The target was the PRC barrel domain of ribosome maturation factor RimM from Leptospira interrogans serogroup Icterohaemorrhagiae serovar copenhageni.

Target sequence: KNEFYITDLIGLQAIDESGKKLDWKLKDVQDNPAHPILVFVKENGEEILIPFLQVFVGDLDLEKNTIVLIQPEIWN

Starting nanobody, numbered sequentially along the chain: QVQLQESGGGLVQAGGSLRLSCTTSGRTDSIVVDSWFRQAPGEEREFVGAISLSGSRTDYADSVKGRFTISRDNAKNTFYLQMNSLKTEDTAVYYCAALKRSLYVFSVITEYWGQGTQVTVSS

Folding the sequences together gives this model.
Amino acid sequence: KNEFYITDLIGLQAIDESGKKLDWKLKDVQDNPAHPILVFVKENGEEILIPFLQVFVGDLDLEKNTIVLIQPEIWN
Amino acid sequence: QVQLQESGGGLVQAGGSLRLSCTTSGRTDSIVVDSWFRQAPGEEREFVGAISLSGSRTDYADSVKGRFTISRDNAKNTFYLQMNSLKTEDTAVYYCAALKRSLYVFSVITEYWGQGTQVTVSS
């Protein structure tokens, strides 16, 4: 129940804590010894790498196809 | 470059408390999070916890929740790990780290690490 597959995460729409859509979609999850790295892609093709930590990442909702990002402005 | 130095490690009895400090220099606006890790002999380095730059958000490994608290004093460029109710399993070299997002072409995350401080918890 608390388990998810990496392939289920690809394409998740990033939203902020208020539910506002960001123009970023999850492209990949990179393995890292300390923690996984989320790779988002912007509409212009640029990539944003965000450590998969609760200080940056909130709830995932596979039914709504969304992932919440916390203080996403620090990555611009 | 960002430089980090841990202090406050030592020997403590189980059930005791210890506070580690990480003093930083060379911080830039591109630093995004400060963290603590630890590594016991023969083990891989393990995440302990992280704190946002404002100090308003923290994240902890399950093994330390309720016992460890991360805080920061931005005026002193220092962040802390308060360790309470220590167990022998907490024995490790503790490292502080800062994560920097790169503004270069490949959008990389760069990790800066301290040299580590030994914490030994005796029974």

All structures and outcomes here were predicted and assessed at the interface by computation, not measured.

Step 1 made L53W in the binder's CDR2, and the modelled interface was about as good as before. Neither leucine nor tryptophan kept a steady hold on the target, so the larger ring apparently had nothing to pack against. Contacts shifted elsewhere without net benefit, and the starting design remained the reference, the best design so far.

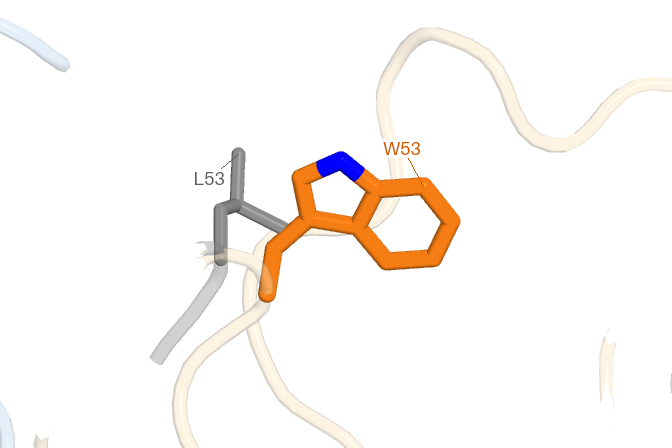
L53W is shown with no target residue near enough to draw; in close-ups, old side chains are gray, new ones orange and target residues blue. Each close-up shows one of several predicted models, with close polar atoms joined by dashes; the description keeps to bonds found in a majority of the models.

Step 2, R101F+I109L in CDR3, was computed to be unfavorable. Binder R101 had hydrogen-bonded to the backbone of target I74 and N76 and lain against I74 and W75, while binder I109 had touched target L49, P51 and W75. The variant could not be placed reliably. Phenylalanine cannot make arginine's side-chain hydrogen bonds, a possible cost, but the two changes were not separated.

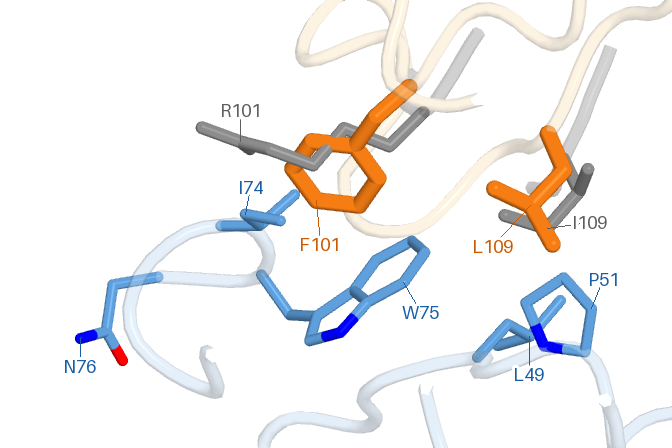
R101F and I109L are shown with target L49, P51, I74, W75 and N76.

With G55S+E111D in step 3, the modelled interface improved greatly, and this design became the reference. In CDR3, E111 had only grazed target N32, A34 and H35, whereas D111 sat against P33 and A34 and hydrogen-bonded to the A34 backbone. The shorter side chain may have placed the same charge where this loop could use it. In CDR2, S55 brushed target Q71, where glycine had made no lasting contact. Binder S35 also gained a hydrogen bond to target H35, and binder F37 packed against that histidine. Either change could have contributed.

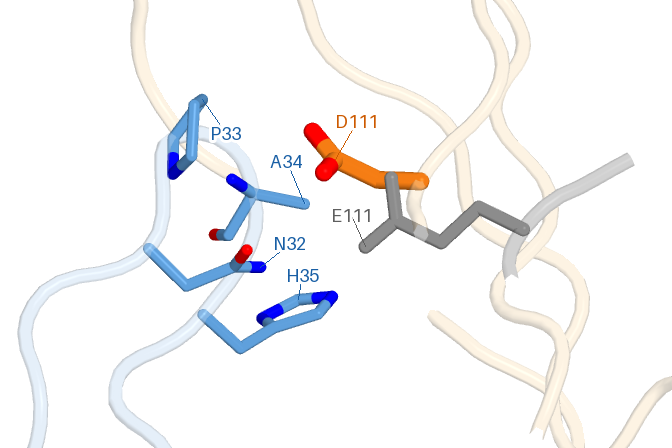
E111D is shown with target N32, P33, A34 and H35.

Step 4 introduced V105S+I109L in CDR3, and the design was more likely to bind, by the model. Binder I109 had been touching target I37 and L49; leucine, which branches farther from the backbone, kept both and reached P51. Position 105 had no stable target contact with either residue. A better hydrophobic fit was one plausible reason, and a more polar residue away from the interface another. Both changes were kept.

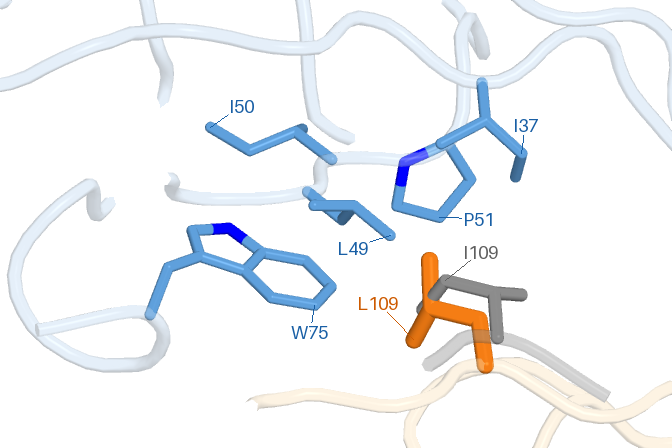
I109L is shown with target I37, L49, I50, P51 and W75.

In step 5, V33F+R101V made the modelled interface deteriorate. V33 in CDR1 had nestled against target L53 and F56, but phenylalanine found no steady partner. Binder R101 had bonded to the backbone of target I74 and W75; V101 instead made a backbone-to-backbone hydrogen bond with target F4 and touched I6, L9 and F52. The nanobody had docked differently, suggesting that the pair no longer suited the original site.

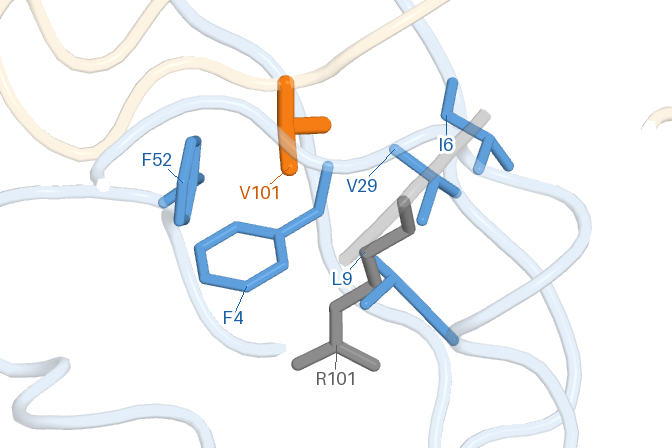
R101V is shown with target F4, I6, L9, V29 and F52, with the old binder laid onto the new pose.

S52W+D111H, in step 6, was computed to be strongly unfavorable. S52 in CDR2 had rested on target V55 and F56, and binder D111 had hydrogen-bonded to target N32 and the A34 backbone. No trustworthy placement emerged for the variant. Tryptophan may have been too large for the space, histidine may have been a poor substitute for the carboxylate, or both.

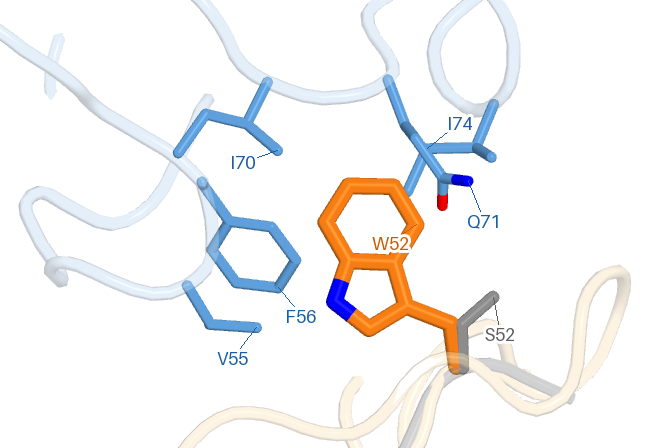
S52W is shown with target V55, F56, I70, Q71 and I74, with the old binder laid onto the new pose.

Step 7 made V32I in CDR1, leaving the design less likely to bind, by the model. Valine had touched target W75, and isoleucine reached P51 and F56 as well. However, binder S54 left target I74, and binder S55 lost its backbone hydrogen bond to target Q71. The extra carbon may have nudged CDR2 out of place, at a cost greater than the added packing repaid.

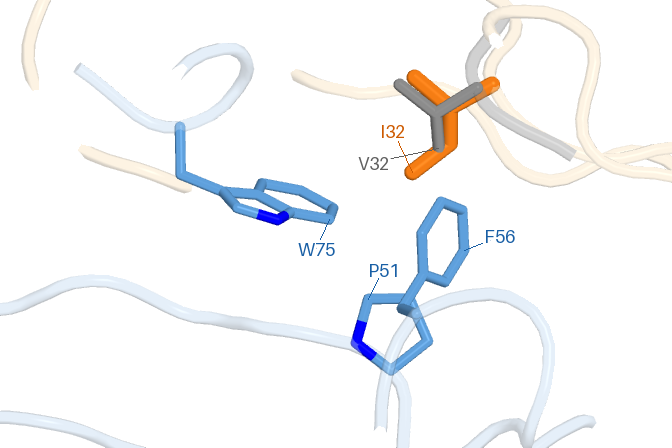
V32I is shown with target P51, F56 and W75.

Step 8, S55Q in CDR2, was computed to be unfavorable. The serine's backbone had hydrogen-bonded to target Q71; glutamine instead lay against Q71 and bonded to the backbone of target V55. Meanwhile binder S54 lost its hold on target Q71 and I74, and binder R101 its bond to the target W75 backbone. Accommodating the longer side chain seemed to disturb existing contacts.

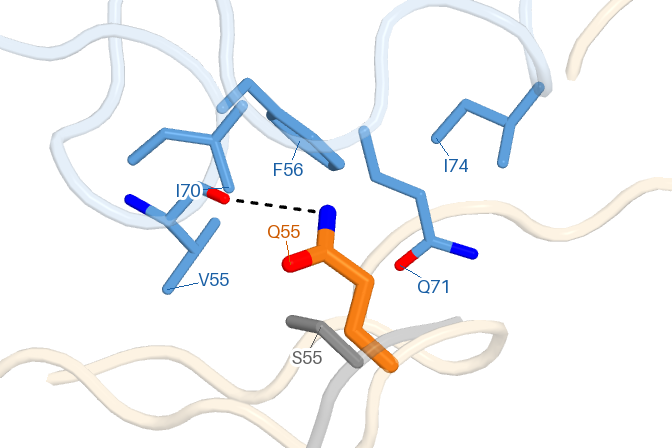
S55Q is shown with target V55, F56, I70, Q71 and I74.

After S52V+T58Y in step 9, both in CDR2, the modelled interface deteriorated sharply. Binder position 52 shifted from target V55 and F56 to F56 and I74, and Y58 lost the faint contact that threonine had with target V55. Farther off, binder V33, S35 and F37 lost contacts with target L53, H35 and A34, respectively. Added bulk at either position may have tilted the binder.

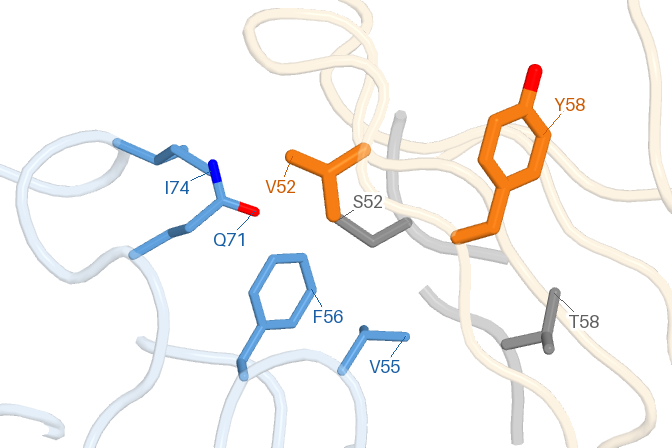
S52V and T58Y are shown with target V55, F56, Q71 and I74.

Step 10 made R101F alone, and the design was far less likely to bind, by the model. Arginine had lain on target W75 and hydrogen-bonded to the backbone of I74 and W75. With phenylalanine, the complex had no dependable predicted arrangement, suggesting that this particular reference relied on arginine to anchor CDR3.

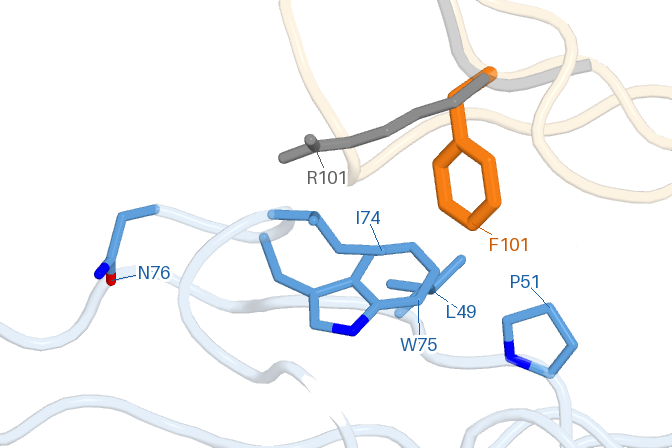
R101F is shown with target L49, P51, I74, W75 and N76.

F106P in CDR3, step 11, was computed to be slightly favorable and was carried forward. Neither residue made steady contact with the target, so the contacts did not explain the gain. Proline restricts the backbone and might have helped to shape the loop.

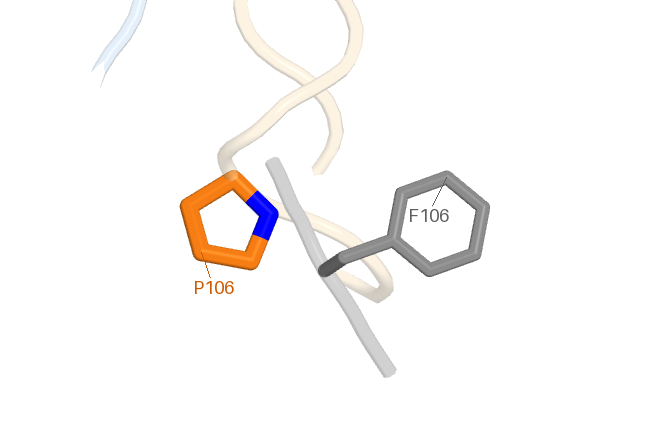
F106P is shown with the old binder laid onto the new pose and no target residue near enough to draw.

Step 12 combined V32I+S54D, and the modelled interface deteriorated markedly. Binder I32 added target F56 to its contact with W75. In CDR2, D54 kept serine's hydrogen bond to target Q71 but lost the packing on I74, a hydrophobic residue that would make a poor neighbor for a charge. Binder S35 and F37 also let go of target H35. Since V32I had already been unfavorable alone, the aspartate could not take all the blame.

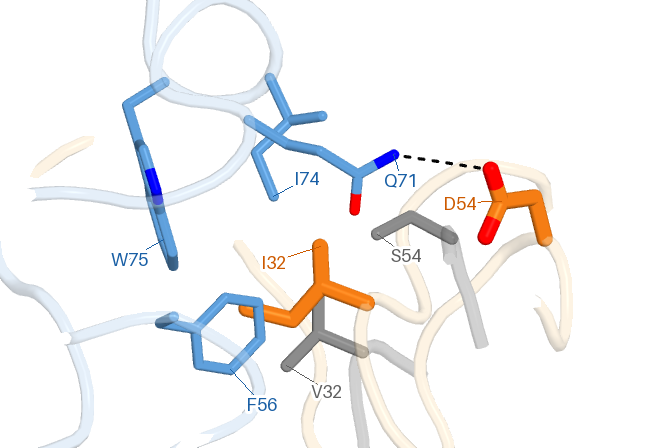
V32I and S54D are shown with target F56, Q71, I74 and W75.

In step 13, S52A+Y104G was computed to be favorable and gave a new reference. Binder A52 touched target V55 and F56 just as serine had, and position 104 in CDR3 had no steady contact before or after. Removing a hydroxyl beside a hydrophobic patch could have helped, as could glycine's freedom in the loop. The unchanged contacts could not settle which.

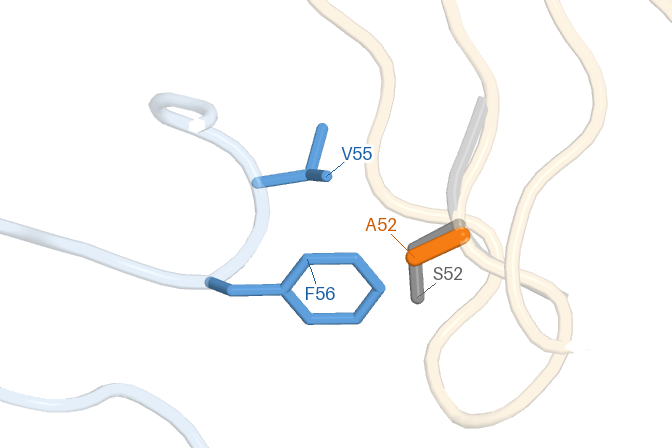
S52A is shown with target V55 and F56.

Step 14 brought S54H+R57Y into CDR2, making the design less likely to bind, by the model. Histidine stayed against target I74 but lost serine's hydrogen bond to Q71. Tyrosine stayed against target V55 and I70 but, being uncharged, could not replace arginine's salt bridge with E17. Because the packing survived, the missing polar interactions were the likeliest cause.

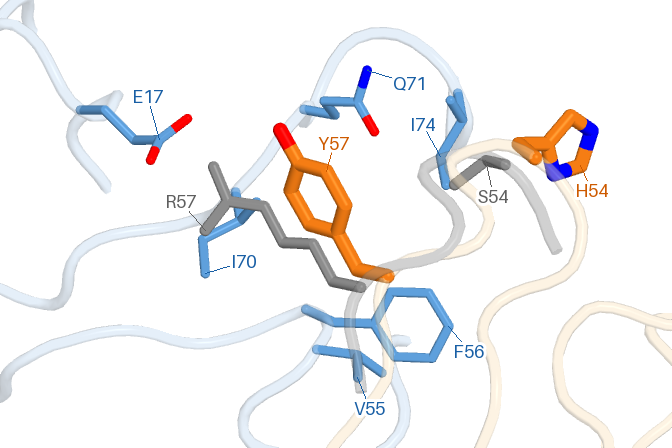
S54H and R57Y are shown with target E17, V55, F56, I70, Q71 and I74.

With R101K in step 15, the modelled interface deteriorated slightly. Lysine preserved the positive charge, the hydrogen bonds to the backbone of target I74 and W75, and the packing on W75. Framework residue W113 lost contact with target P33, but the contacts at binder position 101 itself did not explain the small decline.

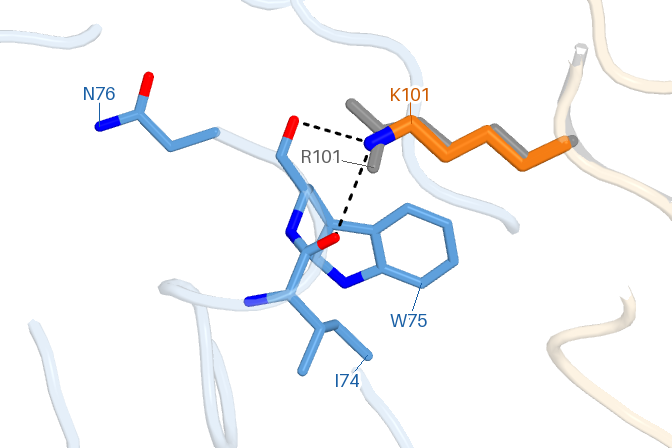
R101K is shown with target I74, W75 and N76.

Step 16, D59K+S107F, was computed to be highly unfavorable. In CDR2, K59 kept aspartate's contact with target Q54 and added a hydrogen bond to it. In CDR3, S107 had scarcely reached target L49, whereas phenylalanine covered I48, L49 and W75. Yet binder S35, F37 and F47 all lost target H35. The local gains may have come by levering the binder away from that histidine.

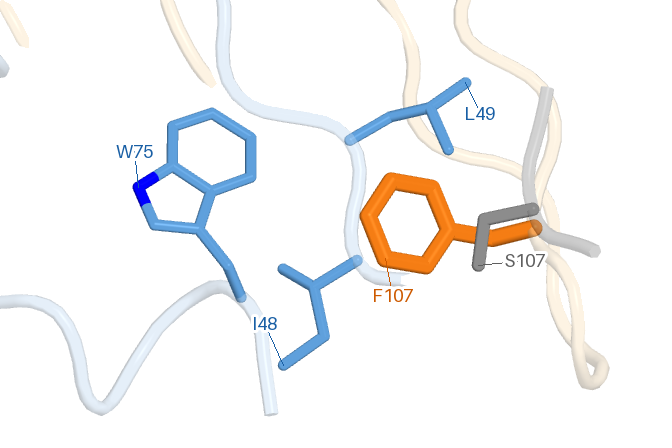
S107F is shown with target I48, L49 and W75.

Step 17 applied R101F to the current reference, and the design was about equally likely to bind, by the model, so the change was not kept. Phenylalanine gave up the backbone hydrogen bonds but stayed on target W75. Binder L103 and S107 gained contacts with target N76 and L49, while binder S35 and S54 lost theirs with target H35 and I74. The reference had acquired F106P, S52A and Y104G since step 10, and these apparently made it less dependent on arginine.

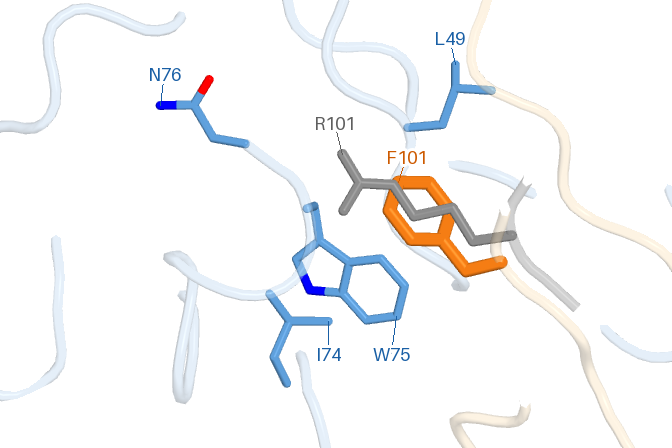
R101F is shown with target L49, I74, W75 and N76.

V33L+R101F, in step 18, was computed to be roughly neutral, and the reference stood. Binder L33 kept valine's contacts with target L53 and F56 and extended to H35, while binder F101 again rested on target W75 without hydrogen bonds. Gains such as a salt bridge from binder D62 to target K1 may have been offset by losses, including binder F47's contact with target L53.

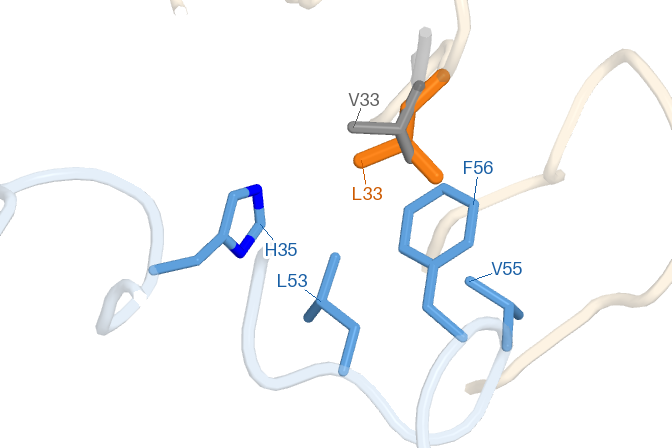
V33L is shown with target H35, L53, V55 and F56.

Step 19 made A52S+S56G in CDR2, and the modelled interface deteriorated. Like alanine, the restored serine touched target V55 and F56, and binder position 56 had no steady partner either way. Binder S35, F37 and F47 all lost target H35. The result fitted a preference for alanine at position 52, although added flexibility from glycine could also have been responsible.

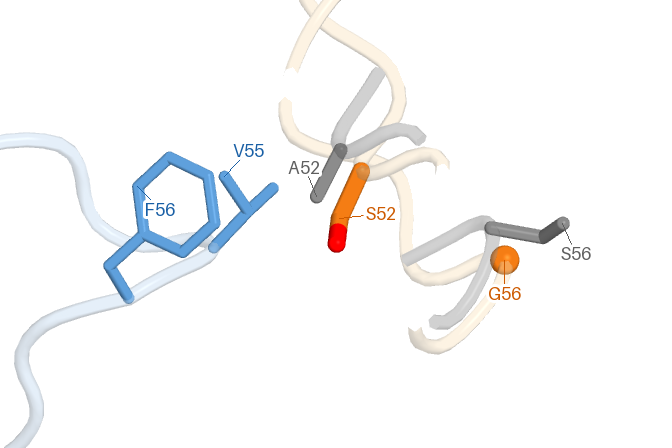
A52S and S56G are shown with target V55 and F56.

The best design overall was the reference from step 13, carrying S52A+G55S+Y104G+V105S+F106P+I109L+E111D. By the model it was far more likely to bind than the starting nanobody, and its interface was predicted with moderate confidence.

Final sequence: QVQLQESGGGLVQAGGSLRLSCTTSGRTDSIVVDSWFRQAPGEEREFVGAIALSSSRTDYADSVKGRFTISRDNAKNTFYLQMNSLKTEDTAVYYCAALKRSLGSPSVLTDYWGQGTQVTVSS

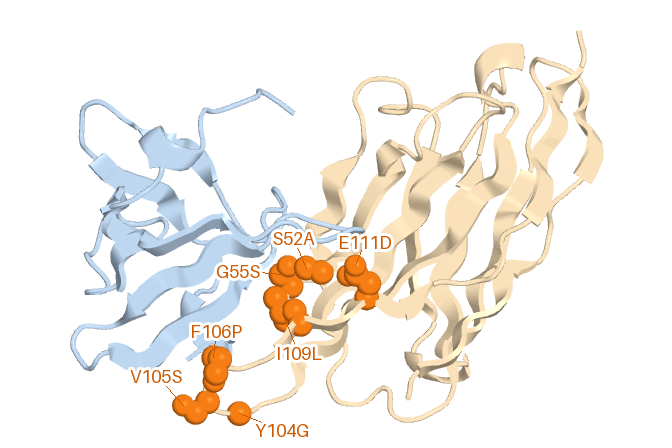
The whole final complex is shown with the target pale blue, the binder pale orange and the side chains that differ from the start as orange spheres.

Against this target, the predictions favored modest hydrophobic side chains supported by well-placed polar ones. Binder V32 lay on target W75, V33 on target L53 and F56, A52 on target V55 and F56, L99 on target P51, and L109 on target I37 and L49. The target loop from N32 to H35 was held by the binder's short acidic D111, hydrogen-bonding S35 and framework aromatics F37, F47 and W113. In CDR2, the favored residues were serines at 54 and 55, near target Q71, and arginine at 57, opposite target E17. Arginine at binder position 101 suited target W75 and the nearby backbone; lysine was slightly poorer, and phenylalanine matched it only in the later reference. The favored CDR3 also carried G104, S105 and P106, none in steady contact with the target.

The predictions argued against isoleucine at binder position 32 and glutamine at 55. Less certainly, because the changes came in pairs, they also argued against bulk at 52, replacing S54, R57 or D111, and combining lysine at 59 with phenylalanine at 107. They favored keeping both the target's H35 loop and its Q71 to W75 stretch engaged over adding local contacts at the expense of either.